On the bacterial ribonuclease P protein component, the nanobody covered a surface formed mainly by two loops bearing glycine and proline, and by the end of a helix. All structures and binding effects described here were computed, and none was measured.

Target sequence: MNTENEAEDRRLRRTERLLDGRDYRRVSRKGRRLTSRGFVMLVSPSRETETEQGPQAARLGMSASRRVGNAVTRNRVKRQIREWYRAEKHIIPGGKDYVLIVRRPAAGMSSGEIRQMLSRLIDQMSAKSQAGAVSRR

Starting nanobody: EVQLVESGGGLVQTGDSLRLSCAASGSTLSFHVMAWFRQAPGKQRELVARVSLDGDTTYADFAKVRFTISRDTAKQTVYLQMSSLRPEDTAVYYCAVRNRNSVYWGQGTQVTVSS

Residues are numbered sequentially along each chain, not by an antibody scheme. The starting nanobody was the first incumbent, the best design so far, from which each mutant was made and against which it was judged.

## Mutant 1: Gly55 and Arg98

Following replacement of Gly55 and Arg98 with Met, the nanobody was predicted to bind far less tightly. Gly55 in CDR2 had only grazed target Ala133, whereas Arg98 in CDR3 had lain along target Pro55 to Ala57 and hydrogen-bonded to the Pro55 backbone. Methionine cannot donate that bond, a plausible cost, although neither replacement was tested alone.

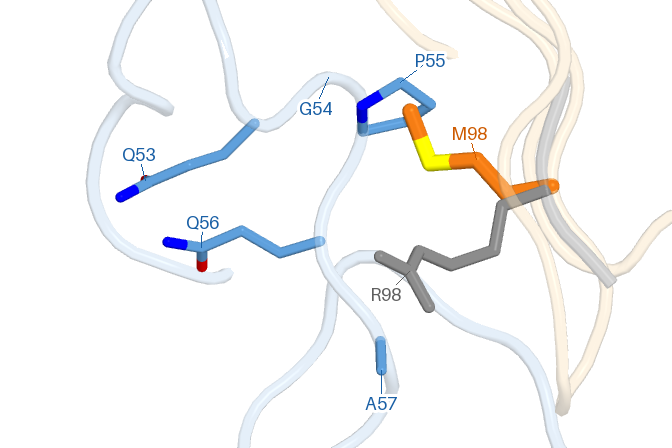
Arg98 to Met, laid onto the incumbent's pose, with the old side chain gray, the new one orange and target Gln53 to Ala57 blue. Here and below, any dashes link polar atoms that lie close in one sampled model; a bond that most other predictions lack is treated as absent in the text.

## Mutant 2: Ser52

What Ser52 to Asp did to predicted binding was weaken it greatly. This CDR2 serine had hydrogen-bonded to the backbone of target Gly94, and the mutant had no reliable placement. A carboxylate probably could not stand in for the hydroxyl as a donor.

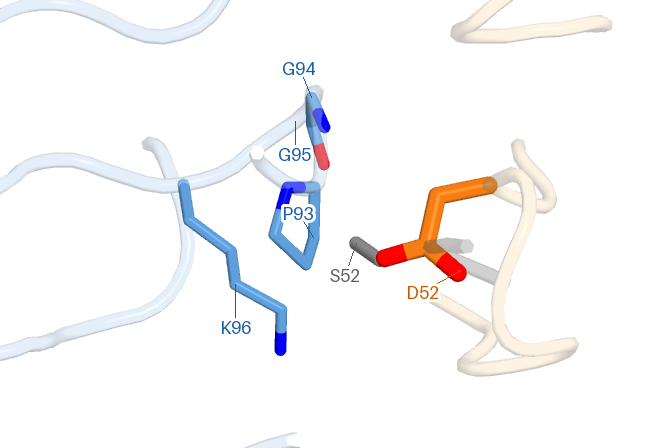
Ser52 to Asp beside target Pro93, Gly94, Gly95 and Lys96.

## Mutant 3: Val33

Here Val33 to Thr sharply lowered modelled binding. The CDR1 valine had rested on target Pro55 and Gly94, bridging both loops. Threonine has nearly the same shape, so the likely penalty was burying a hydroxyl where a methyl had been.

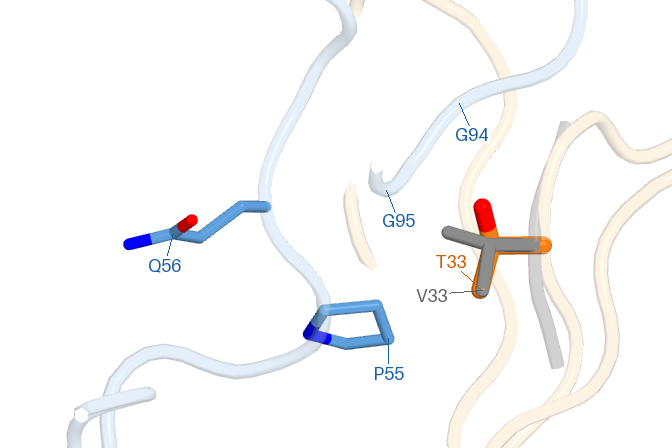
Val33 to Thr with target Pro55, Gln56, Gly94 and Gly95.

## Mutant 4: Ala96

The computed outcome of Ala96 to Met was a large loss of binding. The alanine methyl, at the base of CDR3, had sat against target Pro55. No dependable complex emerged with methionine, suggesting that the longer side chain crowded the proline.

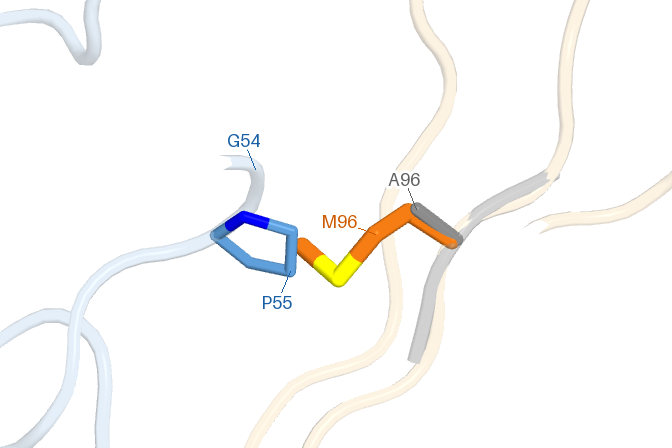
Ala96 to Met, laid onto the incumbent's pose near target Gly54 and Pro55.

## Mutant 5: Leu53, Asp56 and Arg100

For Leu53 to Lys, Asp56 to Thr and Arg100 to Gly, the model returned impaired binding. In CDR2, Leu53 had covered target Ile91 and Pro93, and Asp56 had formed a salt bridge with target Lys96. Arg100 in CDR3 had touched the like-charged target Lys89. Putting lysine on a nonpolar patch may have hurt, but the effects could not be separated.

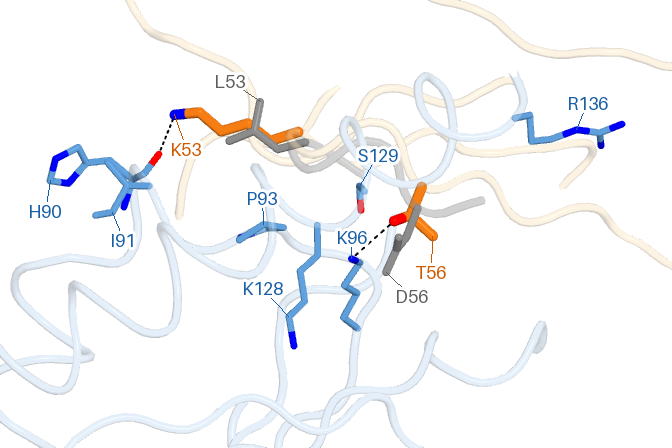
Leu53 to Lys and Asp56 to Thr near target Ile91, Pro93 and Lys96.

## Mutant 6: Ala35, Arg100 and Val103

Following Ala35 to His, Arg100 to Asp and Val103 to Ser, the nanobody was expected to bind less tightly. Ala35 in CDR1 had abutted target Pro55, while Val103 in CDR3 had merely brushed that loop. Aspartate might have suited target Lys89, but crowding by histidine could have outweighed any benefit. No trustworthy structure was available to check this.

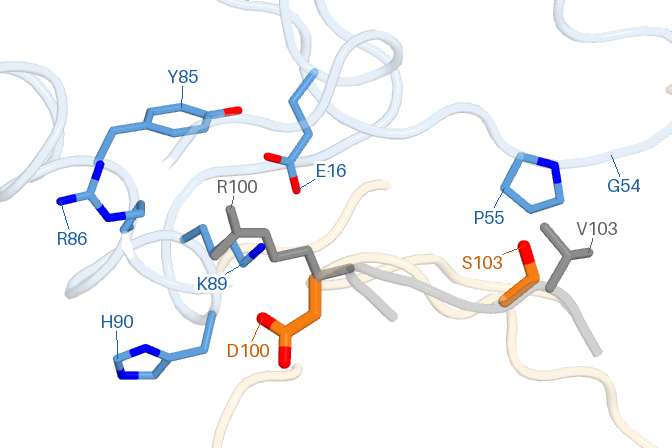
Arg100 to Asp and Val103 to Ser with target Gly54, Pro55, Arg86 and Lys89.

## Mutant 7: His32 and Ala96

What His32 to Phe and Ala96 to Ile did was greatly weaken predicted binding. His32 in CDR1 had leaned on target Lys89 and His90 and hydrogen-bonded to the Lys89 backbone, which a phenyl ring cannot do. Isoleucine also added bulk beside target Pro55, as methionine had. Either replacement could have been responsible.

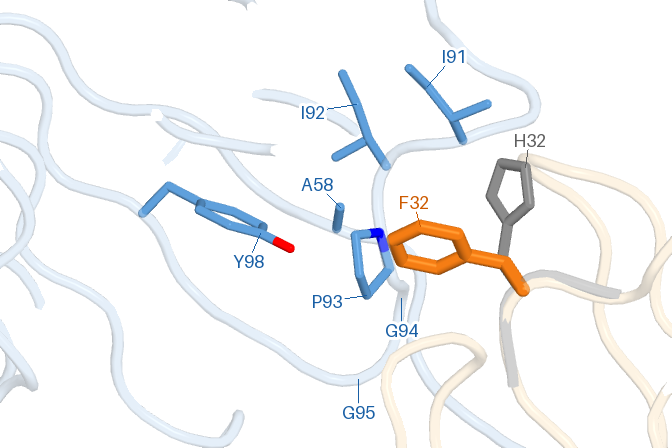
His32 to Phe, laid onto the incumbent's pose near target Ile91 to Gly95.

## Mutant 8: Arg50

Here Arg50 to Glu lowered computed binding steeply. The CDR2 arginine had reached target Gly95 and hydrogen-bonded to its backbone. Glutamate, shorter and oppositely charged, presumably could not maintain that link.

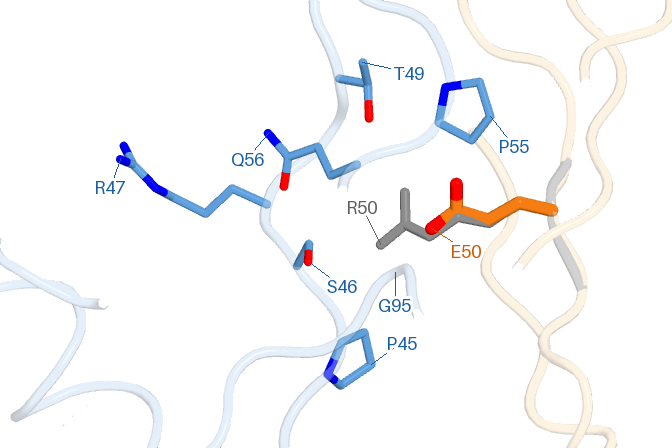
Arg50 to Glu, laid onto the incumbent's pose near target Ser46, Arg47 and Gly95.

## Mutant 9: Tyr59

The predicted outcome of Tyr59 to Ala was an improvement in binding. Neither side chain at this CDR2 position kept a lasting contact with the target, so the contacts did not explain the gain. This mutant succeeded the starting design as incumbent.

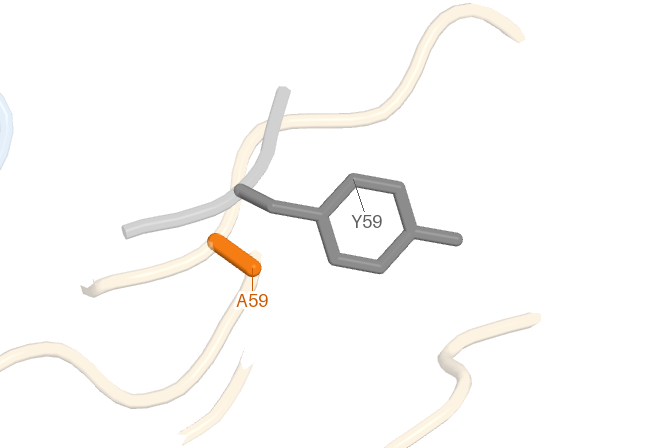
Tyr59 to Ala, with no target residue close enough to be drawn.

## Mutant 10: Leu53, Asp54 and Ala96

For Leu53 to Val, Asp54 to Glu and Ala96 to Arg, the model gave severely impaired binding. Leu53 and Asp54 had both touched target Pro93, with Asp54 also salt-bridged to target Lys96. Their replacements preserved chemistry but altered reach. Arginine beside target Pro55 was the likeliest culprit, given the result with methionine alone.

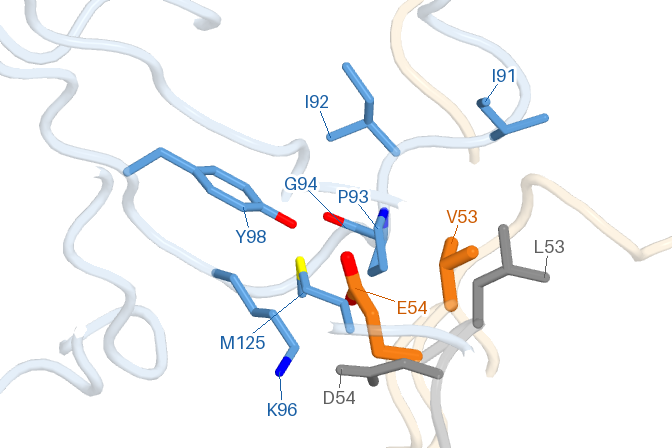
Asp54 to Glu and Leu53 to Val, laid onto the incumbent's pose near target Ile91, Pro93 and Lys96.

## Mutant 11: Ser30, His32 and Arg100

Following Ser30 to Arg, His32 to Gln and Arg100 to Gly, the nanobody was predicted to bind far more tightly. In CDR1, Ser30 had scarcely reached target His90, whereas the longer arginine lay against target Ile91. Gln32 hydrogen-bonded to the target backbone at His90, where the incumbent's histidine had used Lys89 and Ile92, and the main-chain bond to target Gly94 survived.

Gly100 gave up contact with target Lys89, probably relieving repulsion between positive charges. It had also appeared in the unsuccessful fifth mutant, and no single replacement could be credited. All three passed into the new incumbent.

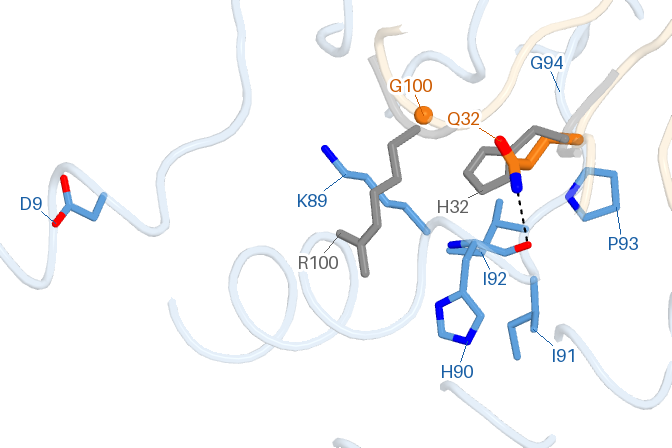
His32 to Gln and Arg100 to Gly beside target Lys89 to Gly94.

## Mutant 12: Asp56 and Thr58

What Asp56 to Gly and Thr58 to Ser did to modelled binding was strengthen it. Gly56 surrendered the salt bridge to target Lys96. Nearby in CDR2, Thr58 had skimmed target Pro45, whereas serine settled against target Glu48. Framework Leu47 gained packing and a main-chain hydrogen bond with target Glu50, and binder Arg50 bonded to the backbone of target Arg47. The smaller side chains may together have let this loop approach more closely, and both were carried forward.

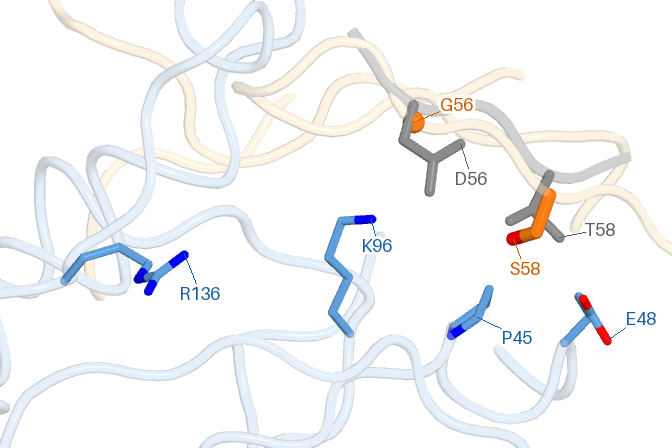
Asp56 to Gly and Thr58 to Ser with target Pro45, Glu48 and Lys96.

## Mutant 13: Leu53, Ser58 and Gly100

Here Leu53 to Lys, Ser58 to Tyr and Gly100 to Glu greatly lowered predicted binding. Lysine again brought charge to target Ile91 and Pro93, and tyrosine added a ring where serine had met target Glu48. Gly100 had had no stable contact to lose. The first two seemed plausible causes, but the mutant's placement remained uncertain.

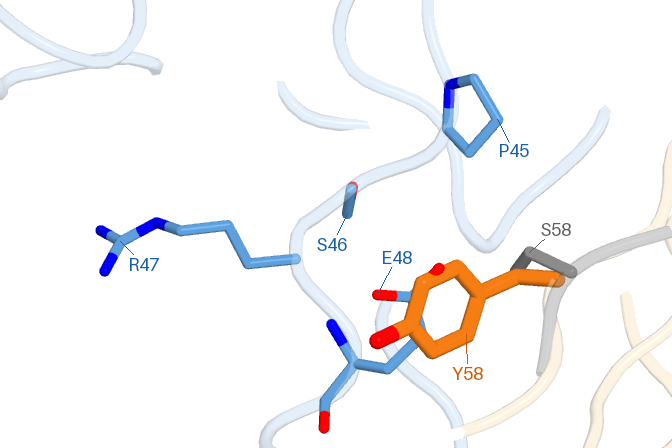
Ser58 to Tyr, laid onto the incumbent's pose near target Pro45 to Glu48.

## Mutant 14: Arg50, Ser58 and Asn101

The computed outcome of Arg50 to Phe, Ser58 to Phe and Asn101 to Leu was a heavy loss of binding. In the incumbent, Arg50 had bonded to the target backbone at Ser46, Arg47 and Gly95 and paired with target Glu50. Asn101 in CDR3 had hydrogen-bonded to target Arg13. Nonpolar side chains could supply none of these bonds, and Phe58 may also have crowded target Glu48.

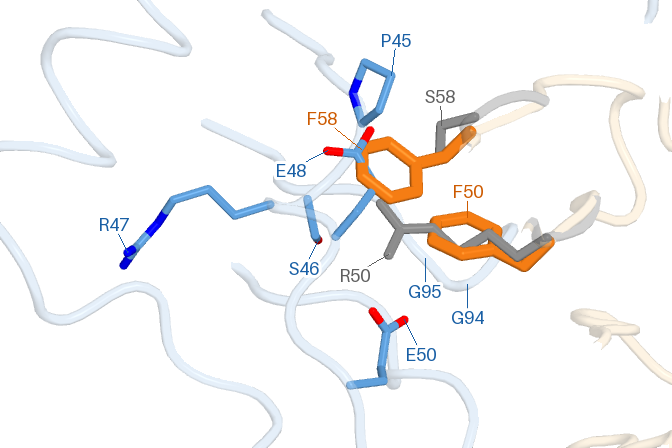
Arg50 to Phe and Ser58 to Phe, laid onto the incumbent's pose near target Ser46, Glu48, Glu50 and Gly95.

## Mutant 15: Arg50, Ser52 and Arg98

For Arg50 to Lys, Ser52 to Asn and Arg98 to Lys, the model indicated greatly impaired binding. All three original side chains had hydrogen-bonded to the target backbone. Lysine kept the charge but lacked arginine's forked array of donors, and asparagine needed more room than serine beside target Gly94. Geometry therefore seemed to matter beyond charge and polarity, although individual shares were unknown.

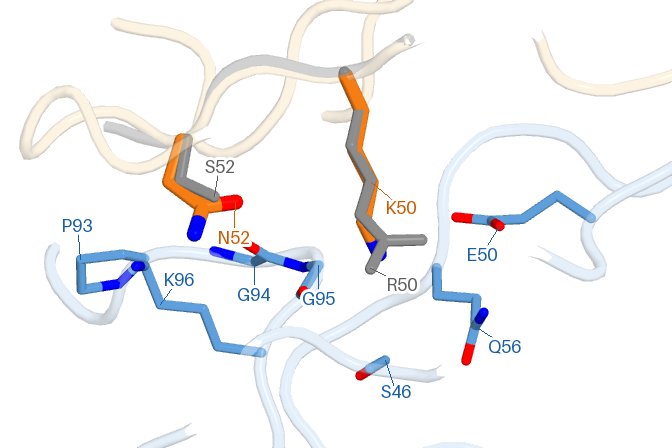
Arg50 to Lys and Ser52 to Asn, laid onto the incumbent's pose near target Ser46, Glu50, Gly94 and Gly95.

## The resulting design

The best design was the twelfth mutant, predicted to bind far better than the start. It carried Ser30 to Arg, His32 to Gln, Asp56 to Gly, Thr58 to Ser, Tyr59 to Ala and Arg100 to Gly.

Final nanobody: EVQLVESGGGLVQTGDSLRLSCAASGSTLRFQVMAWFRQAPGKQRELVARVSLDGGTSAADFAKVRFTISRDTAKQTVYLQMSSLRPEDTAVYYCAVRNGNSVYWGQGTQVTVSS

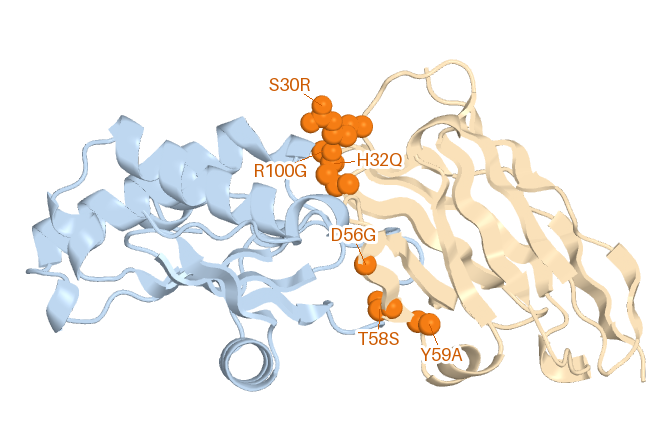
The whole final complex, with the target pale blue, the binder pale orange and side chains differing from the start as orange spheres.

The predictions favored a close-fitting, nonpolar seat for target Gly54 and Pro55, built from binder Val33, Ala35, Phe37, Ala96 and Trp105. Around it they favored donors to the target's loop backbones: arginine at binder positions 50 and 98, serine at 52 and glutamine at 32. Binder Leu53 covered target Ile91 and Pro93, and binder Asp54 paired with target Lys96. Small residues at binder positions 56, 58, 59 and 100 accompanied the gains, as did arginine at 30.

The clearest things to avoid in the binder, each tested alone, were a hydroxyl at 33, an acid at 50 or 52, and bulk at 96. Combined replacements argued more tentatively against lysine at 53, rings at 35 or 58, lysine in place of the backbone-binding arginines, and positive charge facing target Lys89.